# Fitting a minibinder to a Bacillus histidine phosphatase family protein

The target is a Bacillus protein of the histidine phosphatase family, or possibly one domain of it.

Target sequence: MDTIIYFVRHAHSEFDIHNEEKRELSDKGRKDTERVMTLLKDEDIEIVYSSSYVRAIQTVQGIADYVKTTVHTDQQLREGWLADADVVFDDPDEAVKYAFENPTFSYKGGESVSDLQKRGSAALEDILKQFEGKRIVLGTHGYIFTSILNYYDSSYNHDFLSKTTKPDIYKVTFQENLFKEIERLWSESFK

Starting binder, 64 residues: SKATERRLEELLRSLRENKRRLEAYLRDGKEPDVIVQRTVRHIRYLEREIRKARREIAEEKREQ

The target's site is a pocket lined by His10, Arg23, Arg55 and Lys166, bordered by Phe15, Ile17 and a long loop from Glu79 to Asp91. The binder presents two helices and their connecting loop. All structures and binding outcomes here are computed, with no experiment behind them. Each mutant is compared with the parent sequence, the best design so far.

## The flanks of the two helices

The Arg21Met/Tyr45Leu mutant's predicted grip is looser than the parent's. In the parent, Arg21 grazes target Phe89, Asp90 and Pro92, while Tyr45 rests on target Ala85 and Asp86. The mutant cannot be placed reliably, so its contacts offer no explanation.

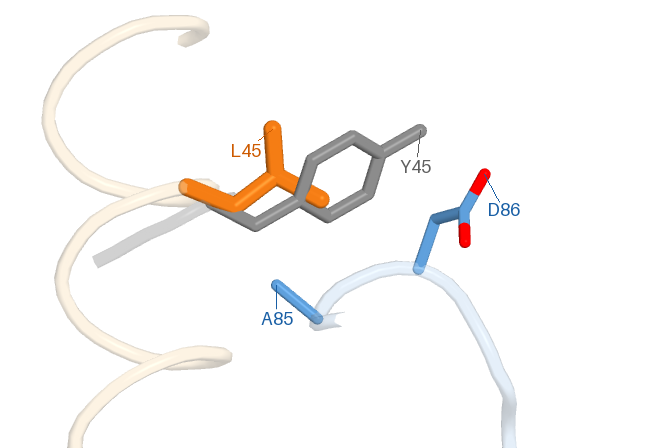
Tyr45Leu beside target Ala85 and Asp86, with the old side chain gray, the new one orange and target residues blue. Each close-up shows one of several predicted models, with close polar atoms joined by dashes; the description keeps to bonds found in a majority of the models.

Arg21His/Leu22Met is modelled to engage the target less strongly than the parent. It replaces the same arginine and the leucine touching target Phe15. Again, no dependable binding geometry emerges.

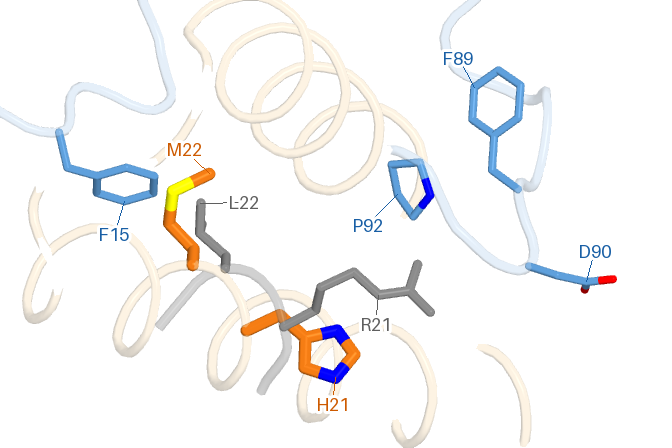
Arg21His/Leu22Met with target Phe15, Phe89, Asp90 and Pro92.

With Val40Ile/His42Arg/Tyr45Trp, the binder roughly matches the parent in prediction. Ile40 keeps target Ile17 but loses Phe15. Arg42 preserves the hydrogen bond to target Ala85's backbone but leaves Asp86, and Trp45 covers the same residues as tyrosine. These mutations are not kept.

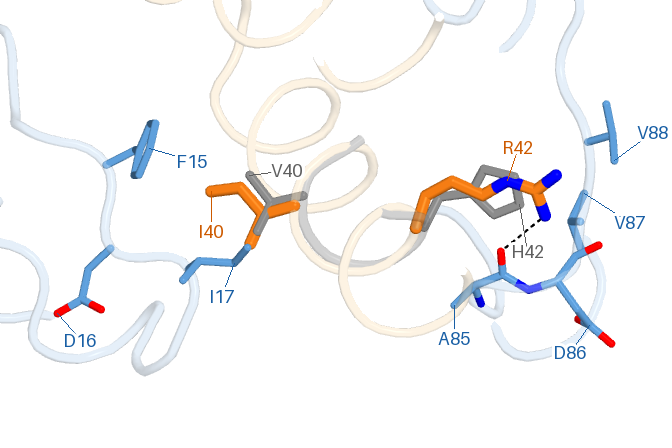
His42Arg and Val40Ile near target Phe15, Ile17, Ala85 and Asp86.

The computed affinity of Leu26Ile/Gln37His probably stays level with the parent's. Ile26 still touches target Phe15. His37 gives up glutamine's hydrogen bond to target Glu20 and adds packing on Trp81, perhaps an even trade. The parent stays.

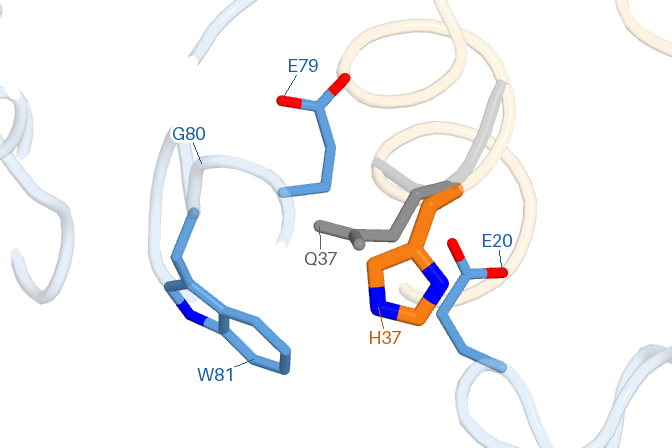
Gln37His with target Glu20 and Trp81.

## The connecting loop and the Trp81–Asp86 stretch

Taken together, Arg21Thr/Glu31Asp/Tyr45Ser appear to disfavor predicted binding strongly. The mutations shorten three side chains and leave a negative charge at position 31, which in the parent lies near target Asp93. With no trustworthy model of the complex, the cause remains open.

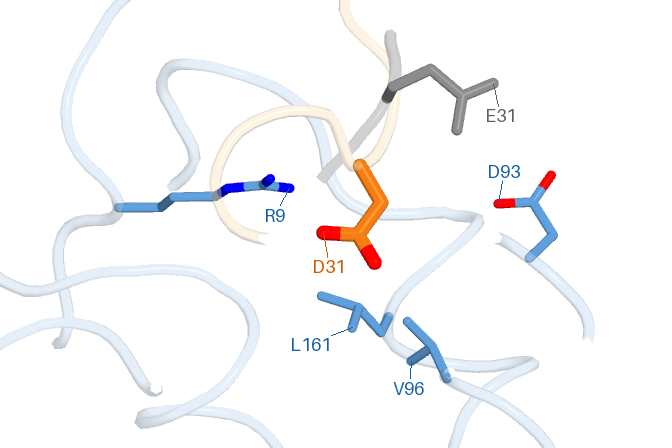
Glu31Asp with target Arg9, Asp93, Val96 and Leu161.

The Glu31Trp/Tyr45Trp mutant's predicted grip is tighter, and it becomes the parent sequence. Trp31 lies against target Asp93, replacing a like-charge pairing while keeping the backbone hydrogen bond to target Lys166. Trp45 stays on target Ala85 and Asp86, and binder Arg44 gains a hydrogen bond to target His18. Since Trp45 appeared earlier in a neutral mutant, relief of repulsion at position 31 is a plausible, though unisolated, explanation.

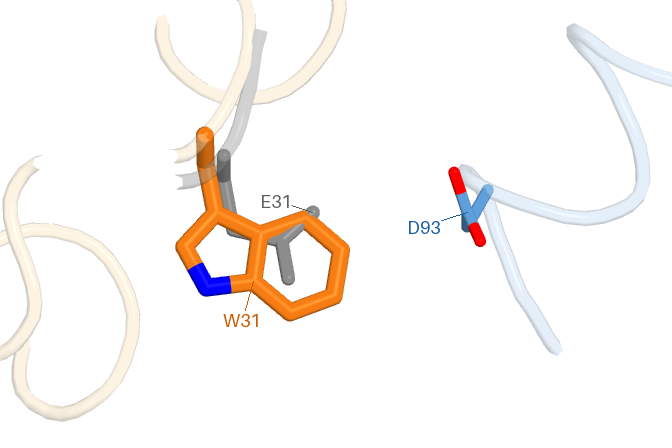
Glu31Trp beside target Asp93.

Leu26Ile/Arg41Trp is modelled to engage the target less strongly than this parent. Ile26 keeps target Phe15. Trp41 packs on target Trp81 and Ala85 but lacks arginine's hydrogen bond to the Ala83 backbone, and binder Arg44 loses target His18. The extra ring surface may not repay those polar losses.

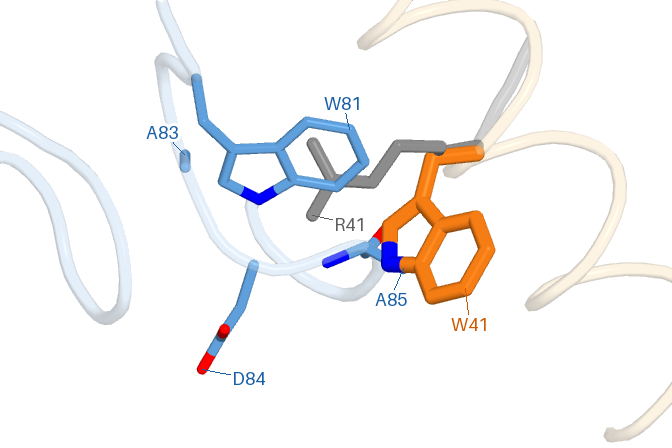
Arg41Trp with target Trp81, Ala83, Asp84 and Ala85.

## Helix 2 between Pro92 and Phe15

With Ile35Val/Arg38Trp/Thr39Asp, the binder outperforms the parent in prediction, and all three mutations carry forward. Like arginine, Trp38 touches target Phe89 and hydrogen-bonds to the Val87 backbone, but it also reaches Leu82, Ala83 and Pro92. Filling this nonpolar patch may drive the gain. Meanwhile, the smaller Val35 retains only target Pro92, and Asp39 makes no lasting contact.

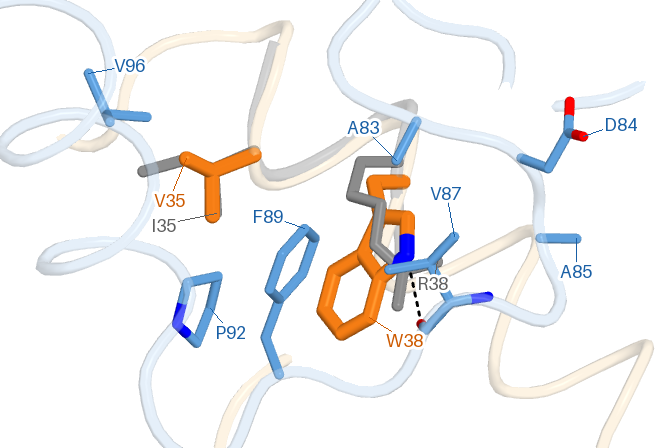
Arg38Trp and Ile35Val near target Ala83, Val87, Phe89, Pro92 and Val96.

The computed affinity of Asp39Thr/Val40Ile probably rises above the parent's, making it the new parent sequence. The restored Thr39 brushes target Pro92, and Ile40 covers target Phe15 and Ile17, as valine did. Binder Tyr25 gains packing on target Pro92, and binder Leu26 and Asp33 on target Phe15. Removing a charge near an acidic loop may help, but the two mutations cannot be separated.

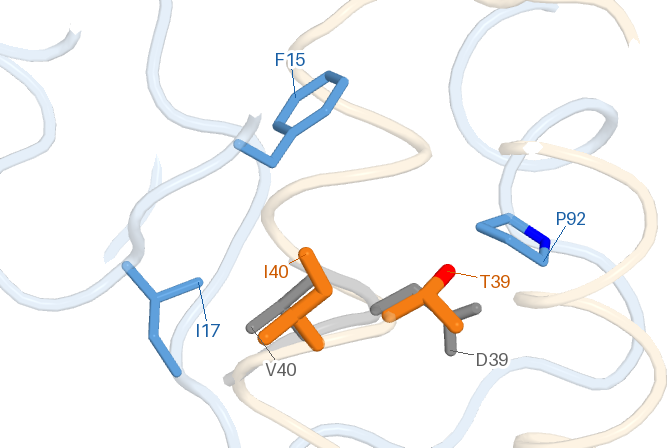
Val40Ile and Asp39Thr with target Phe15, Ile17 and Pro92.

## The basic pocket and its surroundings

Taken together, Arg21Tyr/Asp33Glu/His42Ser appear to disfavor predicted binding strongly. Glu33 keeps aspartate's hydrogen bond to target His10 and salt bridges to Arg23, Arg55 and Lys166, but the longer side chain approaches the target's negative Glu79. Tyr21 preserves arginine's contacts, Ser42 loses target Val88, and binder Trp31 loses its bond to target Lys166. Keeping the salt bridges is evidently not enough.

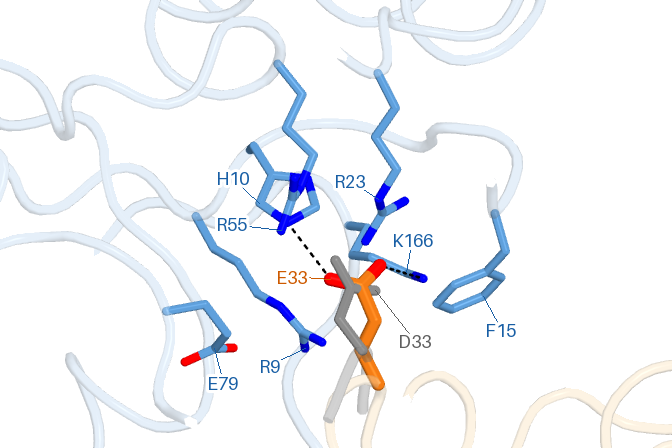
Asp33Glu among target His10, Arg23, Arg55, Glu79 and Lys166.

The Val36Phe/Trp45Lys mutant's predicted grip is much looser. Phe36 retains target Phe15 and reaches Arg23, while Lys45 touches target Ala85 and Asp86 without forming a salt bridge. Binder Asp33 loses target Phe15, and binder Tyr25 leaves target Pro92. Crowding beside the pocket or loss of the broad ring at 45 could be responsible.

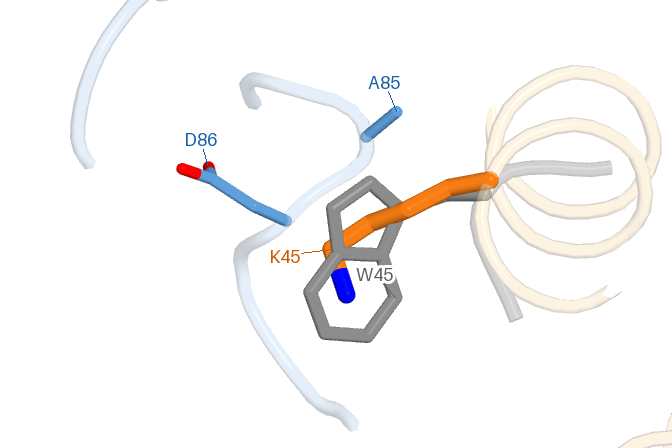
Trp45Lys beside target Ala85 and Asp86.

Arg21Ala/Leu26Glu/Asp33Asn is modelled to engage the target far less strongly than the parent. Neutral Asn33 hydrogen-bonds to target Arg23 and touches Glu79, but forfeits the salt bridges and the His10 bond, probably a major cost in so positive a pocket. Ala21 also loses target Pro92 and the hydrogen bond to Asp90's backbone, and Glu26 sets a charge against target Phe15.

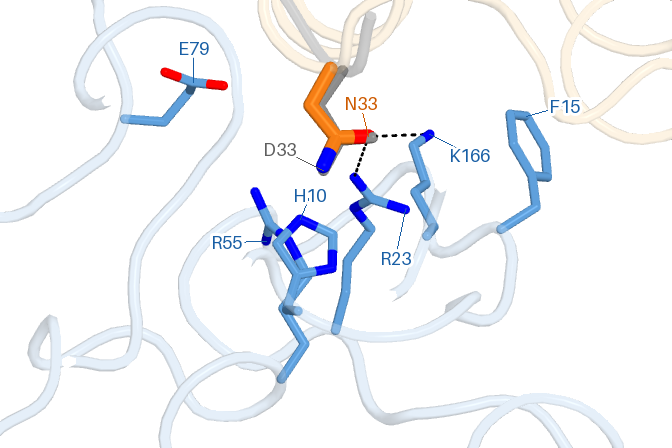
Asp33Asn among target His10, Arg23, Arg55, Glu79 and Lys166.

## The Val96–Leu161 patch and the face of helix 2

With Pro32Leu/Val36Trp/His42Tyr, the binder greatly underperforms the parent in prediction. Leu32 adds target Val96 to proline's contact with Leu161, and Trp36 stays on target Phe15. Tyr42 loses the hydrogen bond to target Ala85's backbone, while binder Asp33 now lies near the target's like-charged Glu79. Added bulk, or losing proline's rigidity, may disturb how the loop sits.

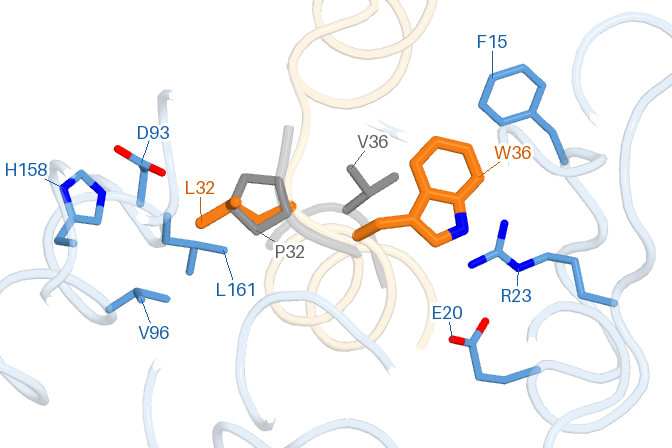
Pro32Leu and Val36Trp near target Phe15, Arg23, Val96 and Leu161.

The computed affinity of Pro32Phe/Arg41Tyr probably sinks far below the parent's. Phe32 leaves target Leu161 and only skims Arg9 and Asp93. Tyr41 packs on target Ile17, Trp81 and Ala85 but, like tryptophan earlier, lacks the bond to Ala83's backbone. Either loss could matter.

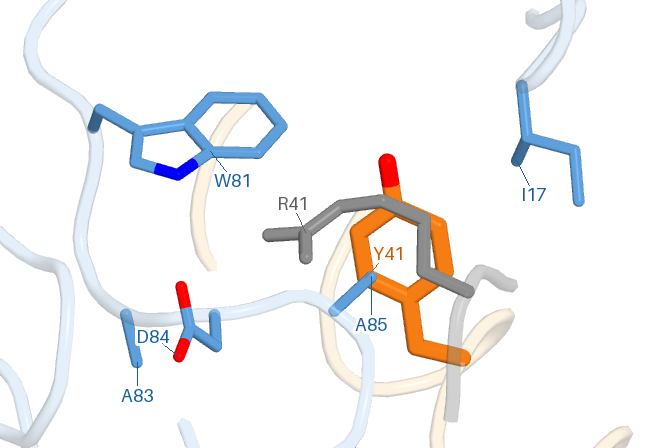
Arg41Tyr with target Ile17, Trp81, Ala83 and Ala85.

Taken together, Val35Ile/Trp38Phe appear roughly neutral for predicted binding. Ile35 adds target Val96. Phe38 gives up tryptophan's backbone hydrogen bond, made in this parent to target Asp84, but keeps the packing and adds Leu82 and Ala85. Either ring seems able to fill this patch, and the parent stays.

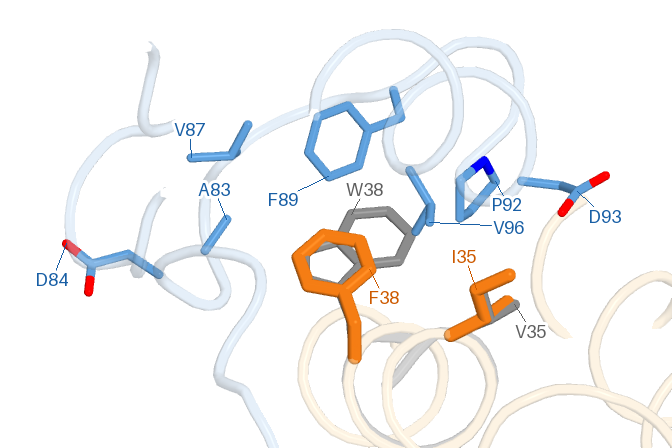
Trp38Phe and Val35Ile near target Ala83, Asp84, Phe89, Pro92 and Val96.

The Pro32Trp/Arg44Phe mutant's predicted grip is looser. Trp32 extends from target Leu161 to Asp93 and Val96, and Phe44 from target Ile17 to His18. However, binder Trp31 loses its hydrogen bond to target Lys166, and binder Arg21 its bond to target Asp90. Although other polar contacts form, the loop may again fit less well without proline.

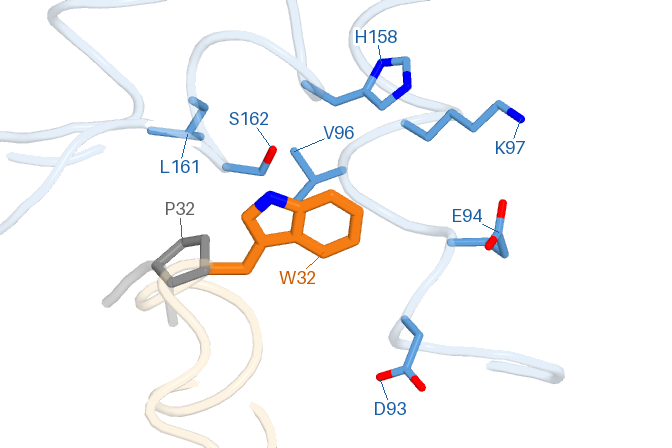
Pro32Trp near target Asp93, Val96, His158 and Leu161.

## The whole interface

The best design is the parent sequence established by Asp39Thr/Val40Ile. It differs from the start by Glu31Trp/Ile35Val/Arg38Trp/Val40Ile/Tyr45Trp and is predicted to bind far better, with a confidently modelled interface.

Final sequence: SKATERRLEELLRSLRENKRRLEAYLRDGKWPDVVVQWTIRHIRWLEREIRKARREIAEEKREQ

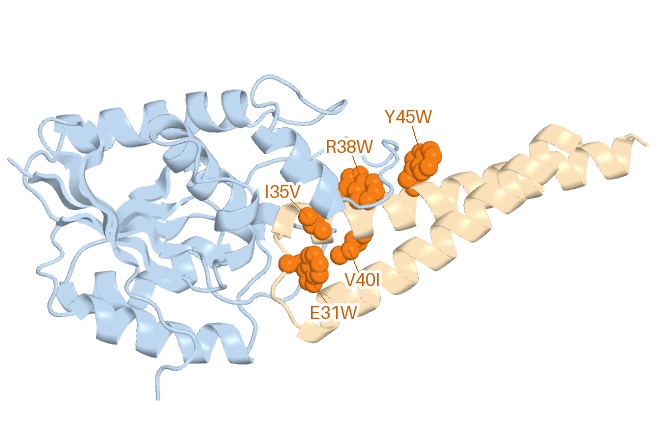
The final complex, with the target pale blue, the binder pale orange and side chains that differ from the start as orange spheres.

Because mutations always came in groups, single-position preferences are inferences. The predictions favor a short, negative Asp33 in the target's basic pocket, preceded by Pro32 against target Leu161 and an uncharged Trp31 beside target Asp93. Along helix 2, they favor an aromatic ring at 38 over target Phe89 and Pro92, compact branched side chains at 35, 36 and 40, and a large ring at 45 on target Ala85 and Asp86. Arg21, Arg41 and His42 are worth keeping for their hydrogen bonds to the backbone of the target's long loop.

The predictions discourage lengthening or neutralizing Asp33, replacing Pro32, putting rings at 36 or 41, and placing acidic residues at 31 or 39. Extra packing seems to help only when the loop's fit and the polar anchors survive.